# Designing an antibody Fv against a bacterial DUF2190 protein

This site on a bacterial DUF2190 domain-containing protein posed an awkward chemical problem: how to grip a surface made largely of loops rich in serine and alanine, with scattered charges and few large hydrophobic groups.

Target: MTALTEDKQIELQDGVEKAFPVAASQKIFGGALACVNAAGYALEGSDTAALIFQGIAMNQKDNSSGANGDLDVVIRRKGLVKVILDTAITQANVGDKVYLVDDQTVDVVGETTNDILCGVIVGYIDSTHAWIDIEPAVNQAS

Starting Fv: VH: QVQLQQSGPELVRPGVSVKISCKGSGYTFRKYNMHWVKQSHAESLEWIGVIFPKYGDTNYNQKFKDKATMTVDISSSTAYLELARLTSEDSAIYYCARQDPADQTLRYWGQGTLVTVSS VL: DIVMTQTPKFLLVSAGDKVTITCKASQSIEIMLTWYQQKPGQSPKLLIYYASTRAAGVPDRFTGSGYGTDFTFTISTVQAEDLAVYFCQQNWTSRLTFGGGTKVEIK

Computed backbone of the complex, before any changes:
Amino acid sequence: MTALTEDKQIELQDGVEKAFPVAASQKIFGGALACVNAAGYALEGSDTAALIFQGIAMNQKDNSSGANGDLDVVIRRKGLVKVILDTAITQANVGDKVYLVDDQTVDVVGETTNDILCGVIVGYIDSTHAWIDIEPAVNQAS
Amino acid sequence: QVQLQQSGPELVRPGVSVKISCKGSGYTFRKYNMHWVKQSHAESLEWIGVIFPKYGDTNYNQKFKDKATMTVDISSSTAYLELARLTSEDSAIYYCARQDPADQTLRYWGQGTLVTVSS
Amino acid sequence: DIVMTQTPKFLLVSAGDKVTITCKASQSIEIMLTWYQQKPGQSPKLLIYYASTRAAGVPDRFTGSGYGTDFTFTISTVQAEDLAVYFCQQNWTSRLTFGGGTKVEIK
């Protein structure tokens, strides 16, 4: 492959949202922290090894009785989202990384088993709720 | 450590029902799908169905739709399989198995429950 | 439902032999093919998922391959402890189905 020697017509998308095929035996709610598995099929976020965080599911998709890819889910890959903290936090936790517990709950370093990064705290709400920025986590290679 | 502990062997007469339990420990029970699998004396594995403990939803193999009923008790972290109107064809080992969401495999299995239907 | 046809049903082999088991799906399941080992008196144990990925702690002599409908499981150098029934399983659909099993006996 050689570098370009003339202008190339490029197909592109803004990358804020992307449709992902949904895994078999999965139900994904709108607003869920969502992942893909190693085969690239979307499912709800959890503290499960080998999941790759992708963002926030924009609507419900119920593939509990379907095959892989029978439905697609749109995942938002950027933004600030309110989440539940499983371990109590304070204002001092702003700037801390958070990791998946489930599809709406995250925890701080040392409190999860598989440490699947899903964001950075950017706003303290109360001891169990925070704004997180998901973009750093979405951009991270697995 | 994920552990699935099933109830003990059942020796029953034809026509009665039996209810098998599967207690999960070492993980958050309501967050993971639980499957049931039948192993007959022919050493074959047949999928009975899956229960989604978070919602109570079920998906059954059509073969077992009128035979099996899957339920859960979240407070005790226990899944149940009830087998109705037993016949000799229902004699088998029954397993519970927890599905891994990442690879969709049955990664963790109970020890099995032997059900023997005698005339 | 997706029918999984597993062959052979039985293998009698000597220690050190290569074992080959095949599994054919009635429709494409891409890489969603899993292999289990069930030793006598035990529950099934996950060996290989996604057609070719070994589960943690599974020795290198166990390999899998395939895509679509035709899948192969191999034990490169069978050992006495590998005496078991081996099952393939598709997880392409939520309604799981298993192959008919292959009993491997040593010597």

Structures and outcomes here were all computed, and no affinity was measured. H: and L: mark the antibody's heavy and light chains, each numbered sequentially; unprefixed residues are the target's. The baseline is the best design so far.

## The acidic edge and the Ser64–Asn68 loop

The first design had threonine in place of H:Arg30 and glutamine in place of H:Thr105, neither a steady contact. It also had leucine in place of L:Met32, which lay against Ala39 and Tyr41, and serine in place of L:Thr93, against Ala67. It was predicted to bind much worse. Both new light-chain residues only grazed the target, and the salt bridges from H:Lys31 to Asp102 and H:Lys54 to Asp103 vanished, a joint loss that may have mattered.

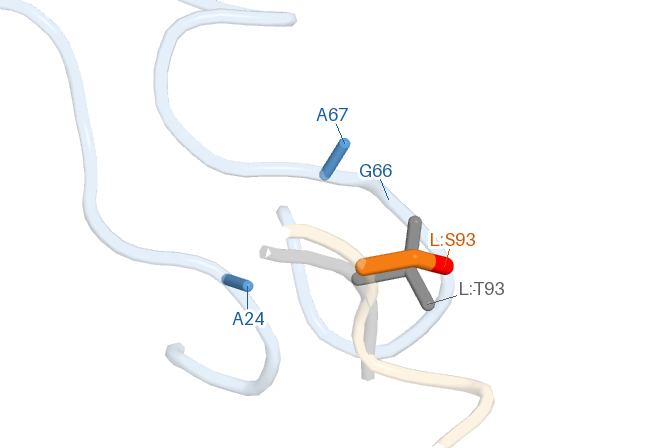
Serine in place of L:Thr93 near Ala24, Gly66 and Ala67, with old side chains gray, new ones orange and target residues blue. Throughout, dashed lines are the polar contacts of just the one model drawn; the text goes by what most predictions agree on, which may be fewer bonds.

Next came histidine in place of H:Lys54, Asp103's partner, and phenylalanine in place of H:Tyr55, against Lys27 and Phe29. Tyrosine in place of L:Trp92 and alanine in place of L:Ser94 altered residues that hydrogen-bonded to the Ser64–Asn68 loop. In silico, this looked like a major downgrade. No reliable complex emerged, so disruption at that loop was only a guess.

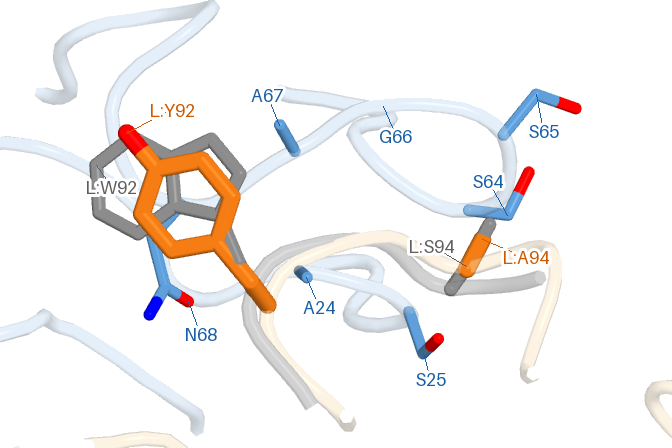
Alanine in place of L:Ser94 and tyrosine in place of L:Trp92, with Ser25 and the Ser64–Asn68 loop.

Another design put arginine in place of H:Lys31, Asp102's partner, and aspartate in place of L:Glu30, hydrogen-bonded to Tyr41. It added leucine in place of L:Met32 (on Ala39 and Tyr41) and isoleucine in place of L:Thr93 (on Ala67). Predicted affinity hardly moved. Arginine kept the bridge and isoleucine the packing, while the shorter aspartate lost Tyr41 and leucine only brushed Asn68, suggesting those light-chain contacts were dispensable.

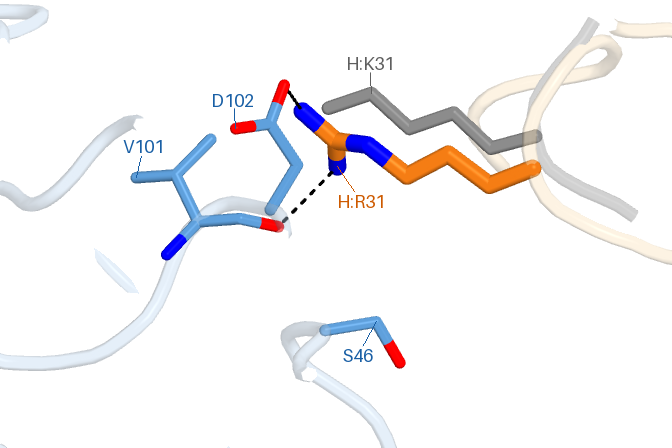
Arginine in place of H:Lys31, near Ser46, Val101 and Asp102.

## The CDR3 loops and their neighbours

Methionine in place of H:Gln99 and alanine in place of L:Asn91 changed residues that skimmed Ser25 and Asn68, respectively. Against the baseline, the modelled hold was neither firmer nor looser. Neither newcomer made substantial contact. CDR-H3 gained backbone hydrogen bonds to Asn37 and Ala38 while bonds to Ala24 and Asn68 were lost, perhaps an even trade.

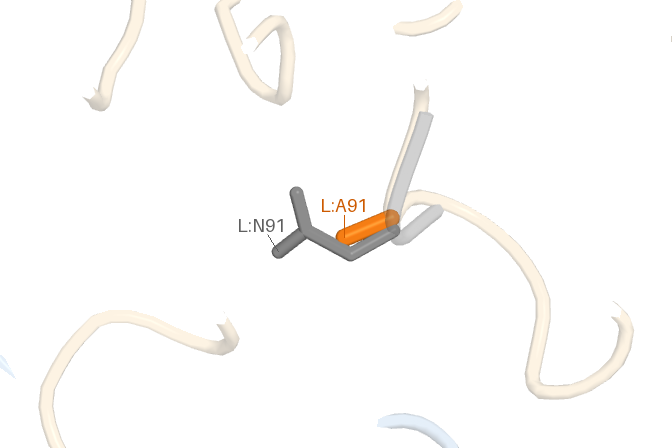
Alanine in place of L:Asn91, with no target residue close enough to draw.

A heavy-chain design had histidine in place of H:Tyr32 (grazing Asp47 and Thr48), tyrosine in place of H:Phe52 (on Ser25 and Ser64), leucine in place of H:Ala102 (on Leu51) and arginine in place of H:Gln104 (hydrogen-bonded to Ala24 and Asn68). This combination sharply worsened predicted binding. The Fv could not be placed reliably; the larger side chains may have crowded the interface.

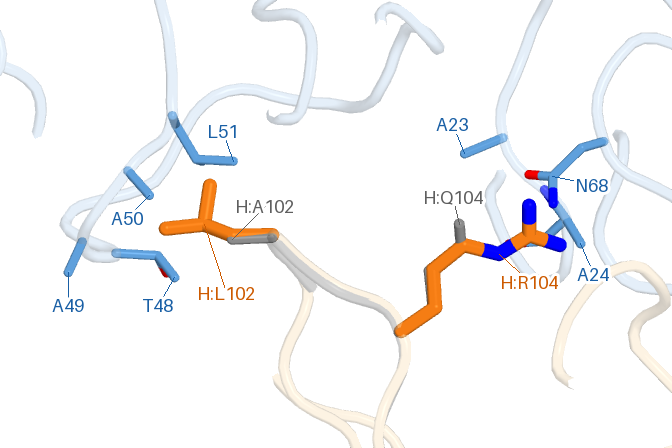
Leucine in place of H:Ala102 and arginine in place of H:Gln104, overlaid on the earlier pose near Ala24, Leu51 and Asn68.

Then came aspartate in place of H:Phe52 (on Ser25 and Ser64) and phenylalanine in place of L:Met32 (on Ala39 and Tyr41), with tyrosine in place of L:Trp92 and glycine in place of L:Ser94, both bonded to the target loop. These made for a far worse predicted binder. The binding geometry was again uncertain, though trading a packed ring for a charge, or loosening CDR-L3 with glycine, could be costly.

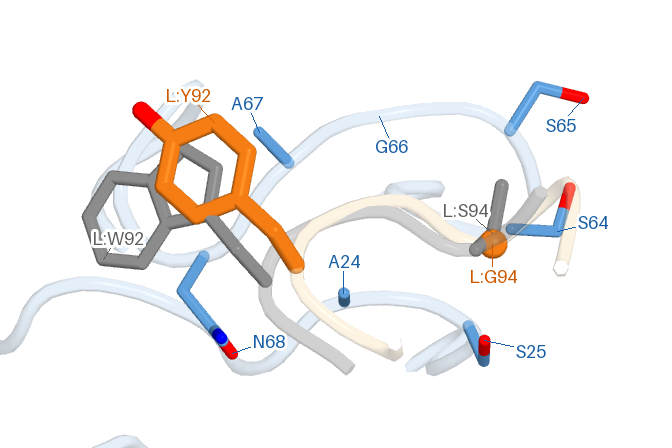
Glycine in place of L:Ser94 and tyrosine in place of L:Trp92, with Ser25 and the Ser64–Asn68 loop.

## Around Phe29 and Glu44

The next design paired phenylalanine in place of H:Tyr55 (on Lys27 and Phe29) with serine in place of L:Thr93 (on Ala67). It was predicted to bind better, and both mutations entered the baseline. Phenylalanine kept the ring's contacts, serine made only glancing ones, and H:Gln104 settled against Ala24. The contacts offered no clear explanation, but both mutations had appeared in much poorer designs, a warning against blaming every member of a group.

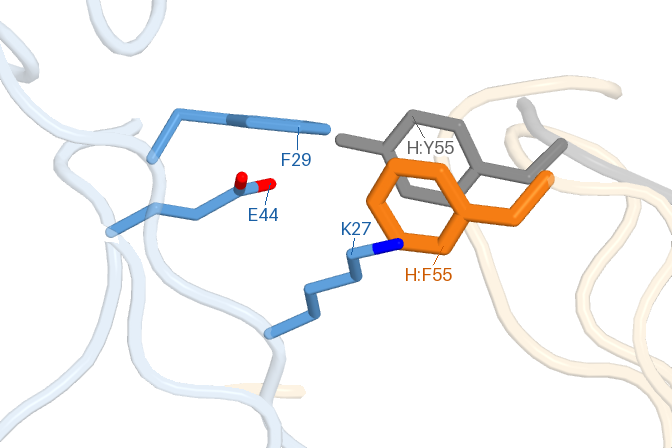
Phenylalanine in place of H:Tyr55, near Lys27, Phe29 and Glu44.

Arginine in place of H:Lys54, now bridging to Glu44, came with aspartate in place of the noncontacting H:Gly56. Alongside were histidine in place of H:Pro101 (grazing Gln26, Leu43 and Thr48) and serine in place of L:Met32 (now grazing Ala39 and Asn68). Computationally this looked like an upgrade, and all were kept.

Arginine bridged both Glu44 and Asp103, plausibly helped by its broad guanidinium group. H:His101 nestled against Glu44, Ser46 and Thr48, with a backbone hydrogen bond to Gln26. L:Ser32 hydrogen-bonded to Asn68, while the aspartate stayed uninvolved. Together these apparently outweighed H:Gln104's lost hydrogen bonds.

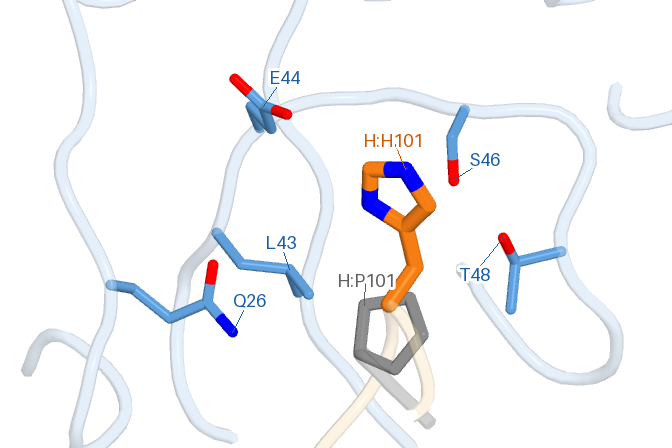
Histidine in place of H:Pro101, near Gln26, Leu43, Glu44, Ser46 and Thr48.

## The Asn37–Tyr41 stretch

The following design had serine in place of H:Asn59 (on Ser65), phenylalanine in place of H:Ala102 (backbone bonded to Asn37), leucine in place of L:Ile31 (on Ala39) and histidine in place of L:Ser94 (bonded to Ser65 and Gly66). Predicted affinity fell steeply. Histidine preserved the loop bonds, and phenylalanine reached Ala38, Thr48, Ala50 and Leu51. However, the Asn37 bond went, H:Ser59 only skimmed Ser65, and both L:Leu31 and L:Tyr50 lost hold of Ala39. The added bulk may have displaced its neighbours.

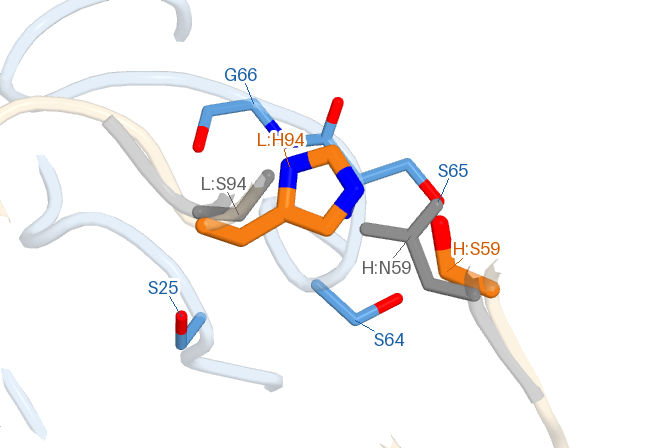
Histidine in place of L:Ser94 and serine in place of H:Asn59, near Ser25, Ser64, Ser65 and Gly66.

Glycine in place of L:Tyr50 and leucine in place of L:Trp92 removed rings covering Ala38 and Ala39, and Tyr41 and Asn68, respectively. The modelled hold was far looser than the baseline's. Glycine made no lasting contact; leucine kept Asn68 but lost Tyr41. Neighbouring L:Ile31 and L:Ser32 also lost their contacts, suggesting that the rings supported the whole patch.

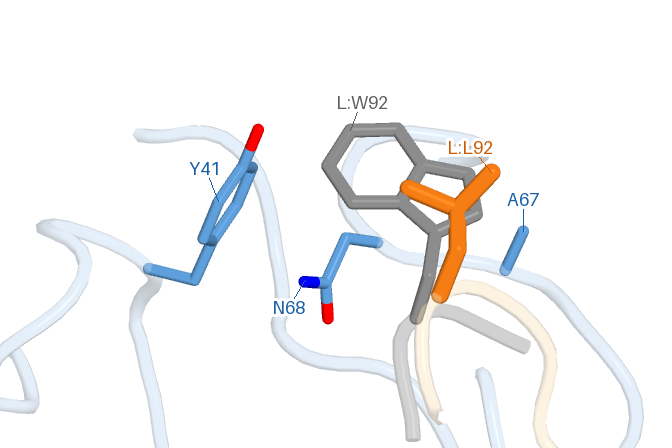
Leucine in place of L:Trp92, near Tyr41, Ala67 and Asn68.

Three reversions followed: lysine in place of H:Arg54 (bridging Glu44 and Asp103), tyrosine in place of H:Phe55 (on Lys27 and Phe29) and methionine in place of L:Ser32 (bonded to Asn68). Serine in place of H:Ala102, backbone bonded to Asn37, joined them. This set worsened predicted binding. The Asn37 bond survived and tyrosine gained one to Glu44, but losing the Asp103 bridge and the Asn68 bond probably counted for more.

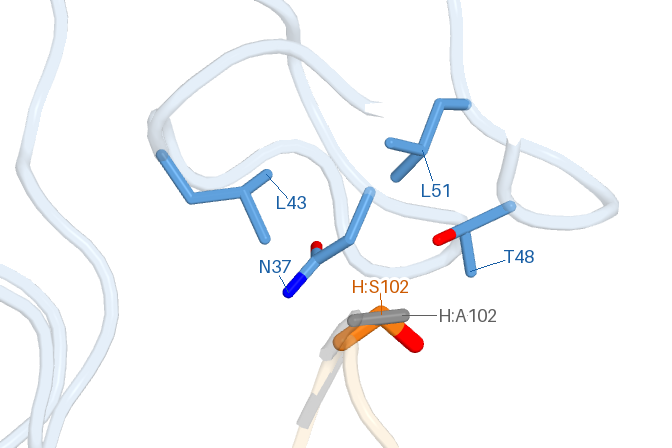
Serine in place of H:Ala102, near Asn37, Leu43, Thr48 and Leu51.

## The contact surface and the residues behind it

Isoleucine in place of H:Met34, glutamine in place of H:Thr105, lysine in place of H:Arg107 and glutamine in place of L:Arg95 all changed residues without steady target contact. They made for a better predicted binder, which became the baseline. The replacements stayed off the target too, and H:His101 lost its Gln26 bond, so contacts did not explain the gain.

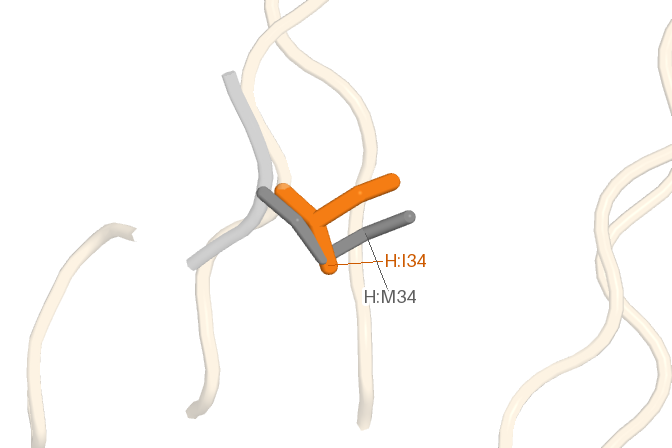
Isoleucine in place of H:Met34, with no target residue close enough to draw.

Another design had lysine in place of H:Arg54 (bridging Glu44 and Asp103), asparagine in place of H:His101 (on Ser46 and Thr48), serine in place of L:Trp92 (on Tyr41 and Asn68) and histidine in place of L:Ser94 (bonded to Ser65 and Gly66). It was expected to bind worse than the baseline. Lysine kept both bridges this time, and the main-chain pairings with Gly66 and Asn68 persisted. Lost packing seemed the likelier cause, since asparagine only brushed the target and serine could not cover Tyr41.

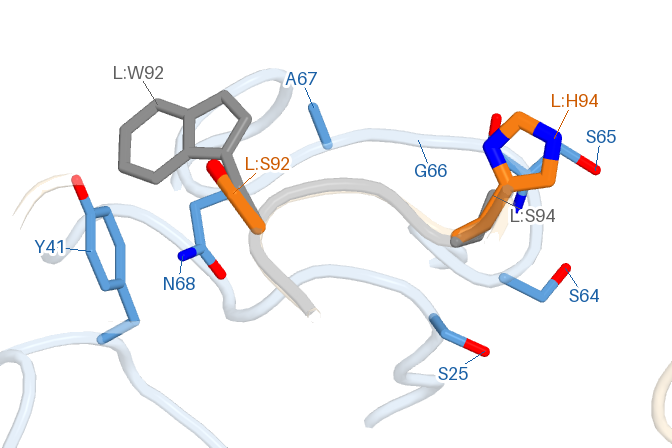
Histidine in place of L:Ser94 and serine in place of L:Trp92, near Ser25, Tyr41 and the Ser64–Asn68 loop.

Tyrosine in place of H:Gln99, which grazed Gln26, was paired with histidine in place of L:Tyr50, on Ala38 and Ala39. In silico, this looked like a downgrade. The new tyrosine only skimmed Ala24 and Ser25, and histidine lost Ala39, perhaps being too small and polar to cover both alanines.

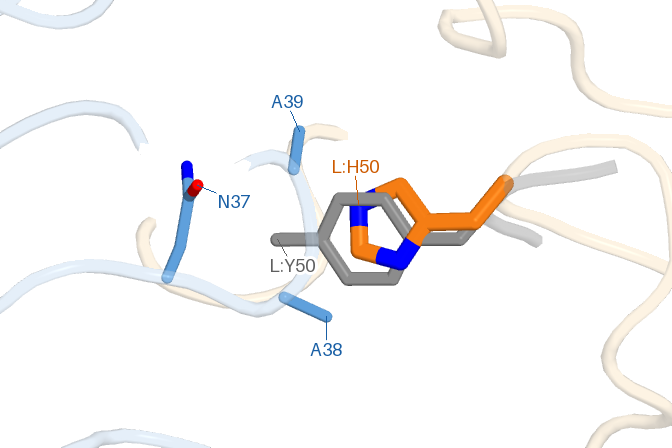
Histidine in place of L:Tyr50, near Asn37, Ala38 and Ala39.

## The whole interface

The best design was the baseline that gained H:Ile34, H:Gln105, H:Lys107 and L:Gln95. Its interface was confidently modelled, and its predicted binding far surpassed the start's.

Final Fv: VH: QVQLQQSGPELVRPGVSVKISCKGSGYTFRKYNIHWVKQSHAESLEWIGVIFPRFDDTNYNQKFKDKATMTVDISSSTAYLELARLTSEDSAIYYCARQDHADQQLKYWGQGTLVTVSS VL: DIVMTQTPKFLLVSAGDKVTITCKASQSIEISLTWYQQKPGQSPKLLIYYASTRAAGVPDRFTGSGYGTDFTFTISTVQAEDLAVYFCQQNWSSQLTFGGGTKVEIK

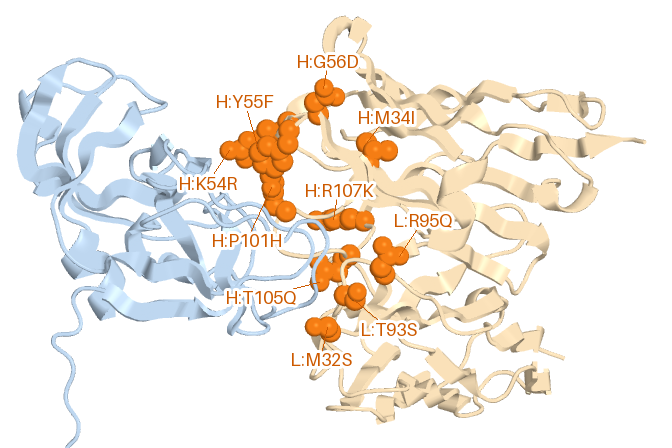
The final complex, with the target pale blue, the binder pale orange and side chains differing from the start as orange spheres.

No mutation was tested alone, so the preferences remained inferences. The predictions favored large aromatics at L:Tyr50 and L:Trp92, covering Ala38, Ala39, Tyr41 and Asn68, with L:Ile31 beside them. Small polar L:Ser32 and L:Ser94 suited Asn68 and the exposed loop backbone. On the heavy chain, they favored a positive H:Arg54 toward Glu44 and Asp103, rings at H:Phe52 and H:Phe55 against Ser64, Lys27 and Phe29, H:Asn59 on Ser65, and H:His101 against Ser46 and Thr48. They disfavored designs that shrank the light-chain rings, replaced H:Phe52 or L:Ser94, or added bulk at H:Ala102.